Interviewer: What is the target?

Designer: A plasmid maintenance system killer protein from Arcicella, possibly just one domain of it.

Interviewer: The target sequence is MIVEFISEELLNLYVGNQKGKPKFQESVLRQYRKVIDLMLSVESIADLRQFKSLNLHALERELVGKFAVRVNMKYRIVFSLIEDEIQIEGILVEDLTDYH

The starting minibinder is QQQEEEEEEEEEEEEEEEAKRRFRILQANYIRFMNRVAKRGPKKSKARRRRKRSLKALKAAFKKFLKAALQ

Backbone model:
């Protein structure tokens, strides 16, 4: 799928060009990058759901319409879907956070 | 001391190569998408223009990264 990032910070975390004070442990960044690589490799969200360890789920309340996948026990990737008139789906990565 | 400096230089080079590889993966992904959109629908579709703008932004970010790495 296509993967876009809502901020330059999230893009830089994926490519490994983060500057300044480290915000995340390296194990978190390695898993973040692996999940993004998986998102790039799958053809649809249905394919991504097959990976049980990701715990892919829809979010509620102020985050309705967004999704989360697990990075580890503490961190999650929050994302939304990019849909167009041709129904080619993409992922907009919105946050890497210690949700909960 | 000199050996520690060489090891730090080697690590920086590996990190830069990893970043370059990931930038290229993202660029290749956008190019594949634009090619698929061109085959399916109107050449100037809203989705194609959005992805073309995203690819331009990604190329600019990569150029900026390379400038920083060469200084």
């Amino acid at each position: 799928m296509i993967v876009e990032f809502i901020s330059e910070e999230l893009l830089n975390l994926y490519v490994g060009n983060q500057k300044g004070k480290p915000k995340f442990q390296e194990s978190v960044l390695r898993q973040y990058r692996k999940v993004i690589d998986l998102m790039l490799s799958v053809e649809s969200i249905a394919d991504l759901r097959q990976f049980k360890s990701l715990n892919l789920h829809a979010l509620e309340r102020e985050l309705v319409g967004k999704f989360a996948v697990r990075v580890n026990m503490k961190y999650r990737i929050v994302f939304s879907l990019i849909e167009d008139e041709i129904q080619i789906e993409g992922i907009l990565v919105e946050d890497l956070t210690d949700y909960h | 001391q000199q050996q520690e400096e060489e090891e730090e230089e080697e690590e920086e080079e590996e990190e830069e190569e990893e970043a370059k590889r990931r930038f290229r993966i993202l660029q290749a992904n956008y190019i594949r998408f634009m090619n698929r959109v061109a085959k399916r629908g109107p050449k100037k579709s809203k989705a194609r223009r959005r992805r073309k703008r995203s690819l331009k932004a990604l190329k600019a970010a990569f150029k900026k990264f390379l400038k920083a790495a060469l200084q």

Where do they meet?

Designer: The binder's two helices cover the target's strand residues Ile2, Glu4 and Phe5, helical residues including Tyr14, Val15 and Leu40, and the loop around Asp84. All structures and outcomes here come from computer prediction, with no laboratory measurement. Swaps are always in the binder, and the partners they touch are the target's.

Interviewer: What does Val37Ile/Lys64Leu do?

Designer: Val37, in the first helix, grazes Ile86 and Ile88; Lys64, in the second, forms a salt bridge with Glu8. The predicted effect is strongly negative. No reliable pose emerges, so the new contacts are unknown, and neither swap can be singled out.

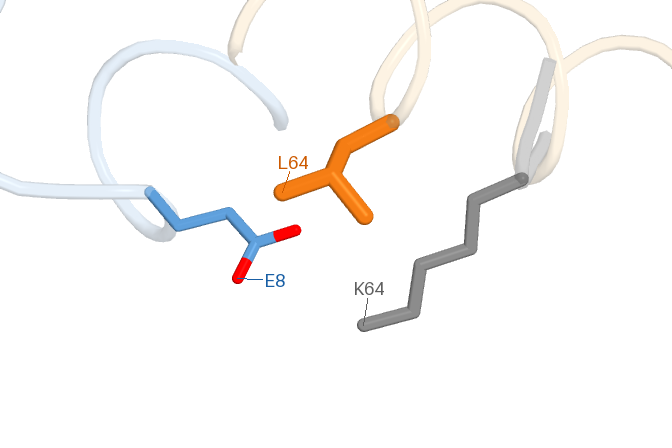
Lys64Leu near target Glu8, overlaid on the earlier pose, with the old side chain gray, the new one orange and target residues blue. In every panel, a dashed line is a polar contact in that particular model; the text goes by what most predictions agree on, which may be fewer bonds.

Interviewer: And Leu26Gln/Tyr30Val/Ala47Thr?

Designer: In the first helix, Leu26 rests against Phe5, Tyr14 and Leu40, and Tyr30 against Ile2 and Glu4. Ala47, in the second, touches Asp84. The mutant is predicted to be deleterious, with an uncertain pose. Polar glutamine may suit that hydrophobic patch poorly.

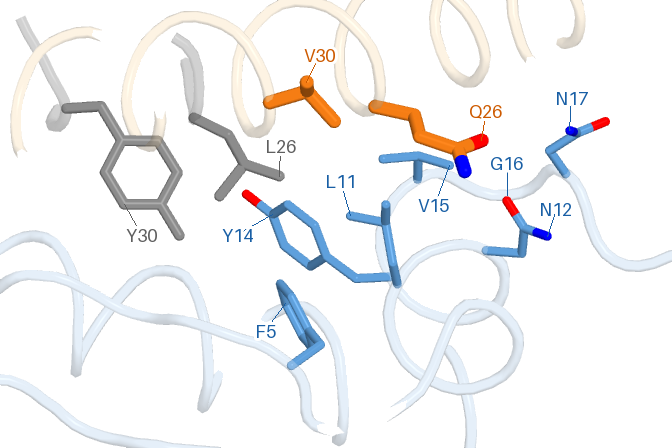
Leu26Gln/Tyr30Val overlaid on the earlier pose, with target Phe5, Leu11, Tyr14 and Val15.

Interviewer: What about Tyr30Leu/Lys43Arg/Lys64Ala?

Designer: Tyr30 covers Ile2 and Glu4, Lys64 pairs with Glu8, and the loop's Lys43 has no lasting partner. The combination is computed to be unfavorable. Without a dependable pose, the cause stays open.

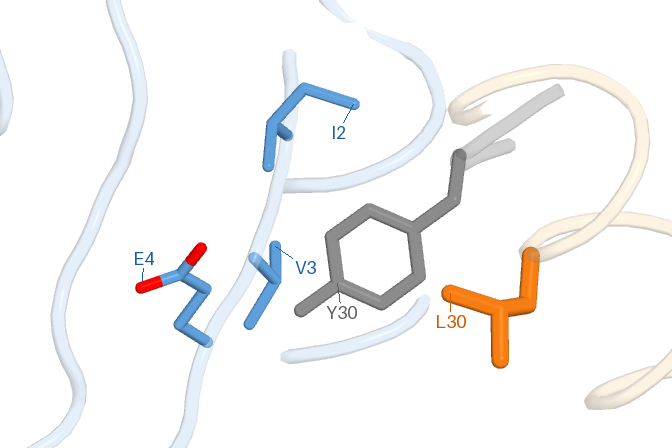
Tyr30Leu overlaid on the earlier pose, beside target Ile2, Val3 and Glu4.

Interviewer: How does Phe33Leu/Arg50Glu/Phe65Gln fare?

Designer: Phe33, in the first helix, meets Ile2 and Ile88; in the second, Arg50 touches Ile82 and Phe65 touches Asn17. These swaps are predicted to destabilize the complex. The pose is unresolved, but they remove aromatic surface and put a negative charge near an acidic target loop, and either could hurt.

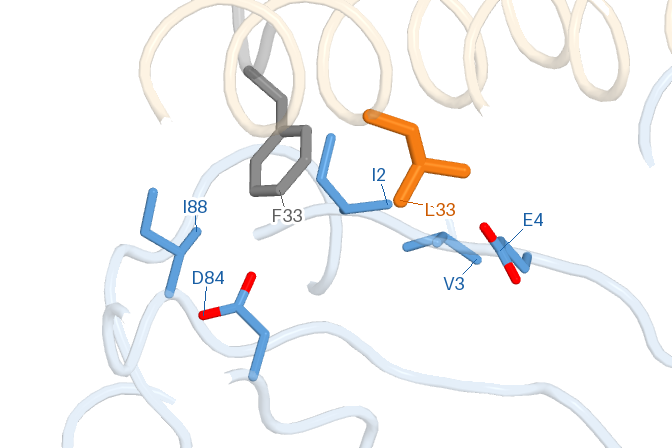
Phe33Leu overlaid on the earlier pose, near target Ile2, Asp84 and Ile88.

Interviewer: And Arg22Ser/Ala47Leu/Arg50Lys?

Designer: Arg22, in the first helix, lies against Tyr14 and Val15 and hydrogen-bonds to their backbone, despite touching the like-charged Arg33. Ala47 meets Asp84, and Arg50 meets Ile82. The predicted effect is negative, with no trustworthy pose. Serine is probably too short to replace arginine's bonds.

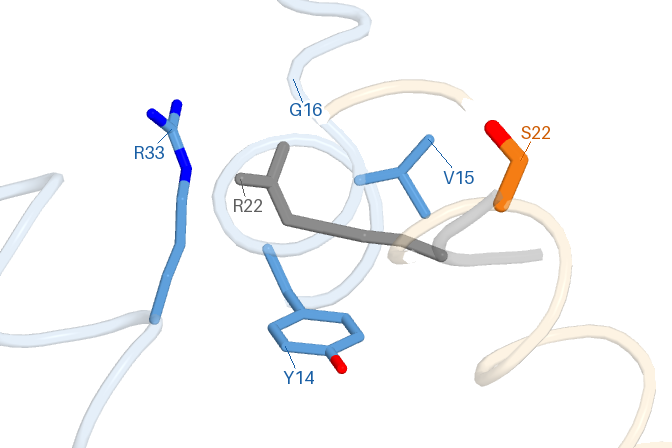
Arg22Ser with target Tyr14, Val15, Gly16 and Arg33.

Interviewer: What happens with Phe33Tyr/Arg50Ala?

Designer: Phe33 sits on Ile2 and Ile88, and Arg50 on Ile82. This pair is predicted to be deleterious, and its placement is uncertain. Alanine may fall short of Ile82, though the swaps cannot be separated here.

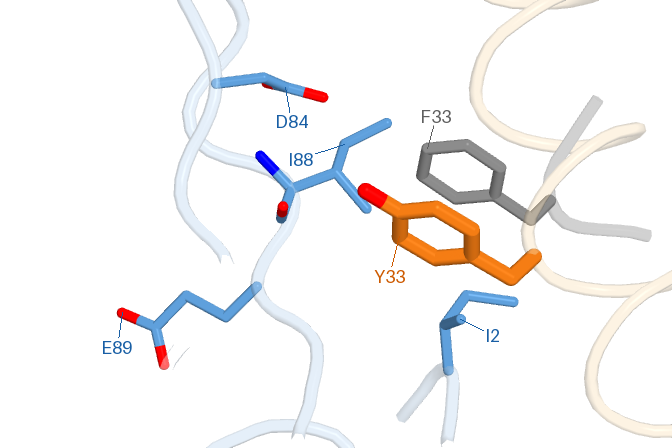
Phe33Tyr overlaid on the earlier pose, near target Ile2, Asp84 and Ile88.

Interviewer: And Arg22Met/Tyr30Phe/Ala47Tyr?

Designer: Arg22 bonds to the backbone of Tyr14 and Val15, Tyr30 covers Ile2 and Glu4, and Ala47 touches Asp84. The mutant is computed to be unfavorable, without a clear pose. Methionine is long but cannot donate arginine's hydrogen bonds, which may contribute.

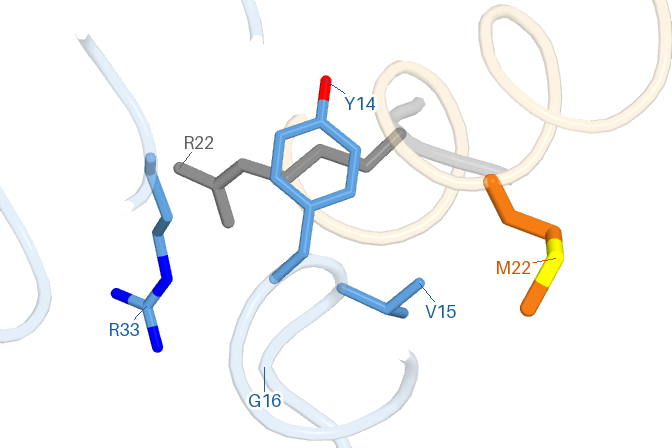
Arg22Met with target Tyr14, Val15, Gly16 and Arg33.

Interviewer: What does Ala19Thr do?

Designer: Ala19, in the first helix, rests on Val15. The swap is predicted to stabilize the complex greatly, making this the best design so far. Threonine keeps that contact and hydrogen-bonds to the backbone of Val15 and Gly16, probably anchoring the binder where a target helix ends. Elsewhere, Ala47 gains a backbone bond with Glu85, while Lys64 loses its salt bridge to Glu8, so that bridge looks dispensable.

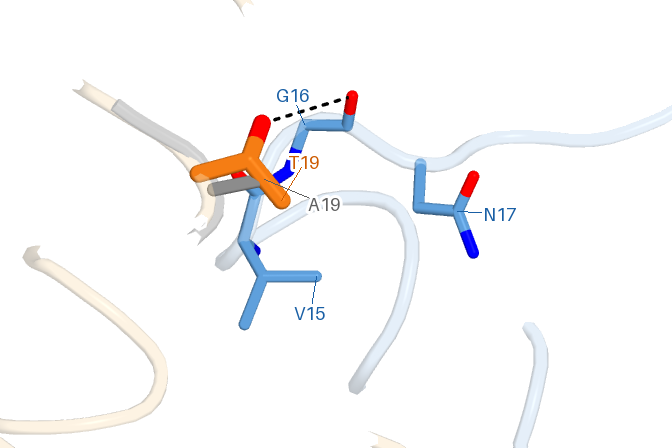
Ala19Thr beside target Val15, Gly16 and Asn17.

Interviewer: With Thr19 in place, what about Asn29Lys/Tyr30Leu/Ala47Ser?

Designer: Asn29, in the first helix, touches Leu40 and bonds to Met1's backbone. Tyr30 covers Ile2 and Glu4, here also bonding to Glu4. Ala47 meets Asp84 and has its backbone bond with Glu85. The predicted effect is positive, and all three carry forward. Lys29 lies along Ile2 and Leu40 and bonds to Leu40's backbone, Leu30 still covers Ile2 and Glu4, and Ser47 only brushes Asp84. Binder Val37 loses Ile86, and Lys46 loses its backbone bond with Glu85. Lysine's reach may help, but the credit belongs to the set.

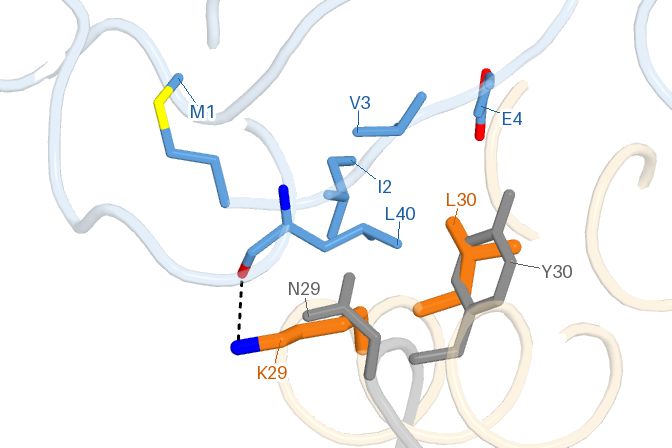
Asn29Lys/Tyr30Leu with target Met1, Ile2, Glu4 and Leu40.

Interviewer: On that design, how does Phe33Tyr/Ser54Thr/Ala61Gln fare?

Designer: Phe33 now touches Ile2 and Glu89. In the second helix, Ser54 hydrogen-bonds to Glu4 and Ala61 grazes Leu11. The mutant is computed to be highly unfavorable. No reliable pose is available, though larger side chains at 54 and 61 could crowd the target.

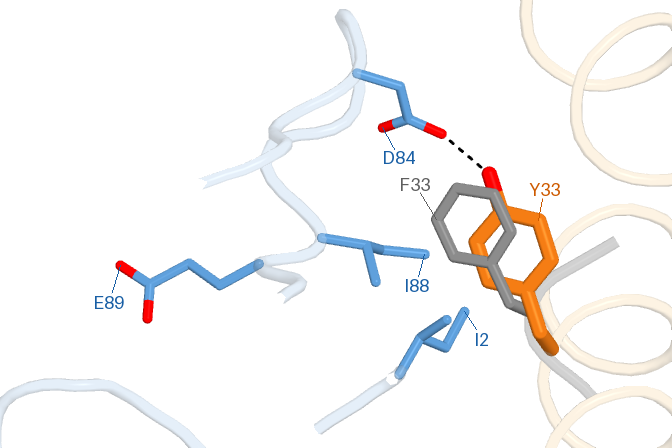
Phe33Tyr near target Ile2, Asp84, Ile88 and Glu89.

Interviewer: And Phe23Glu/Lys29Trp/Phe33Leu?

Designer: Phe23, in the first helix, covers Val15. Lys29 spans Ile2 and Leu40, and Phe33 meets Ile2 and Glu89. These swaps are predicted to destabilize the complex severely, and the pose is unresolved. Glutamate is a poor partner for valine, and tryptophan cannot simply mimic a flexible lysine; either may matter.

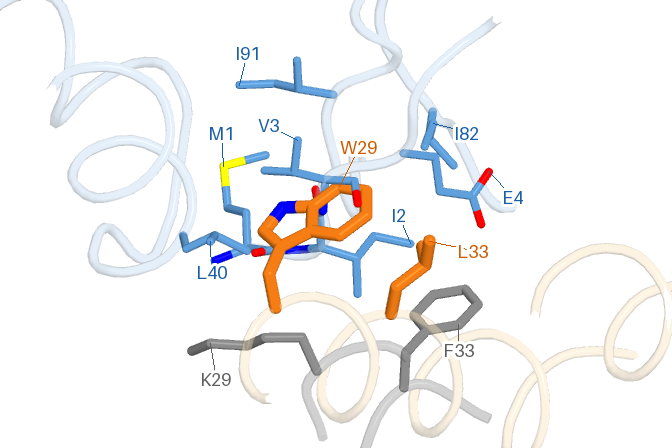
Lys29Trp/Phe33Leu overlaid on the earlier pose, with target Met1, Ile2, Leu40 and Ile82.

Interviewer: What about Arg22His/Arg51Gln?

Designer: Arg22 touches Tyr14, Val15 and Arg33 and bonds to Val15's backbone. Arg51, in the second helix, forms a salt bridge with Glu4. The predicted effect is large and negative, with no dependable pose. Histidine has less reach and glutamine no charge, so both interactions may suffer.

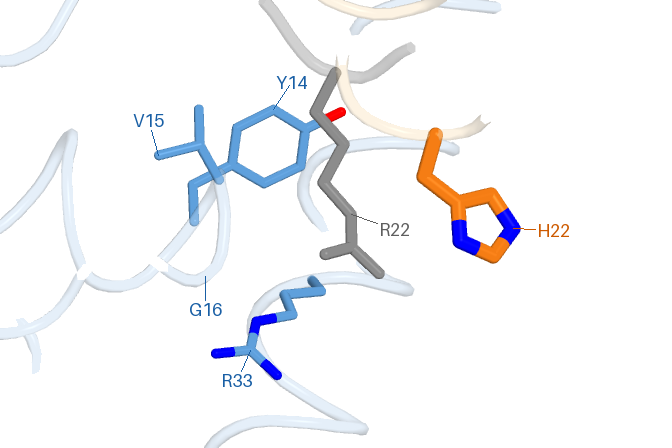
Arg22His overlaid on the earlier pose, with target Tyr14, Val15 and Arg33.

Interviewer: And Thr19Trp/Phe23Ile/Lys29Val?

Designer: Thr19 and Phe23 both touch Val15, and Thr19 and Lys29 bond to the backbone of Val15 and Leu40 respectively. The mutant is predicted to be strongly deleterious. Its placement is uncertain, but losing threonine's hydroxyl and lysine's amine plausibly removes those anchors.

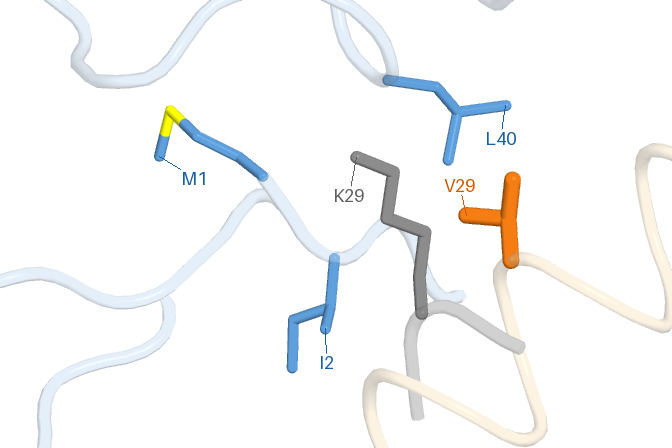
Lys29Val overlaid on the earlier pose, near target Met1, Ile2 and Leu40.

Interviewer: What does Val37Leu/Pro42Leu do?

Designer: Val37 just brushes Asp84, and the loop's Pro42 has no lasting partner. The pair is predicted to be beneficial and joins the best design so far. Leu37 rests against Ile86, Leu42 grazes Glu85 and Ile86, and binder Phe33 gains contact with Asp84. Leucine's extra length may cover Ile86 better, although replacing proline could also relax the binder's loop.

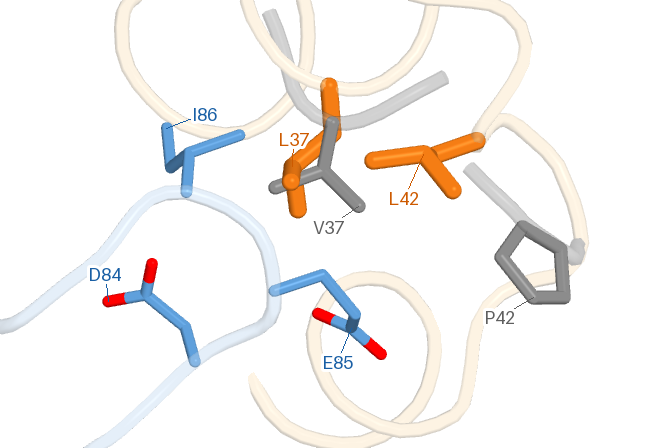
Val37Leu/Pro42Leu beside target Asp84, Glu85 and Ile86.

Interviewer: With those leucines kept, what about Leu70Ala?

Designer: Leu70, at the end of the second helix, makes no regular target contact. The swap is predicted to be neutral and is not kept. Alanine makes none either, which probably explains the result, although binder Arg22 loses its bond to Tyr14's backbone.

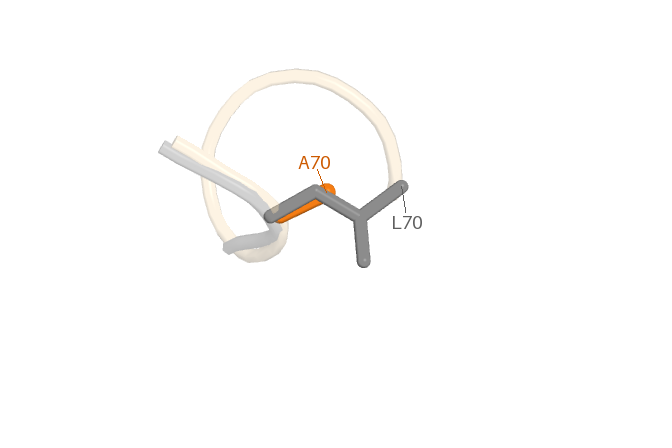
Leu70Ala, with no target residue close enough to draw.

Interviewer: And Phe33Tyr by itself?

Designer: Phe33 lies against Ile2 and Asp84. The predicted effect is negligible, so phenylalanine stays. Tyrosine keeps those contacts, reaches Ile88 and hydrogen-bonds to Asp84, and binder Leu37 also meets Asp84. However, binder Arg22 loses its Tyr14 bond, and Lys64 nears the target's like-charged Lys19. Gains and losses may cancel. This hints that the accompanying swaps hurt the earlier Tyr33 mutants, though the backgrounds differ.

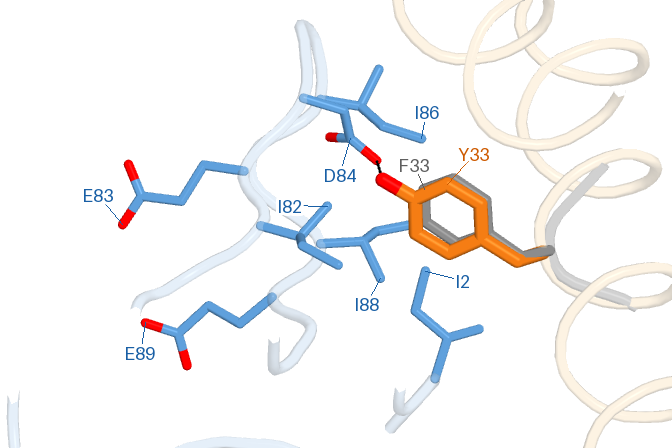
Phe33Tyr with target Ile2, Asp84, Ile86 and Ile88.

Interviewer: Which design is best overall?

Designer: The one carrying Ala19Thr/Asn29Lys/Tyr30Leu/Val37Leu/Pro42Leu/Ala47Ser. It is computed to be far more favorable than the start, with a confidently predicted interface.

Its sequence is QQQEEEEEEEEEEEEEEETKRRFRILQAKLIRFMNRLAKRGLKKSKSRRRRKRSLKALKAAFKKFLKAALQ

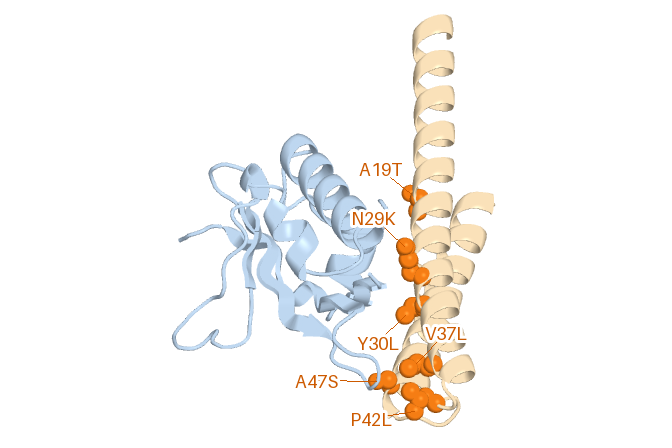
The final complex, with the target pale blue, the binder pale orange and side chains that differ from the start as orange spheres.

Interviewer: What does this target want from a binder?

Designer: The predictions favor side chains that hydrogen-bond to the target's backbone, with hydrophobic packing between them. The clearest case is binder Thr19, small and hydroxyl-bearing, against Val15. Long donors suit positions 22 and 29: arginine reaching Tyr14 and Val15, lysine reaching Leu40.

Nonpolar side chains carry the packing: Phe23 on target Val15, Leu26 on Phe5, Tyr14 and Leu40, Leu30 and either phenylalanine or tyrosine at 33 on Ile2, and Leu37 on Ile86. From the second helix, Arg51 and Ser54 give target Glu4 a positive charge and a hydroxyl.

The predictions lean against replacing binder Arg22 or Arg50, making 23 or 26 polar, shrinking 33, putting tryptophan at 19 or 29, and removing the charge at 51. Those warnings are tentative, since each comes from combined swaps with uncertain poses.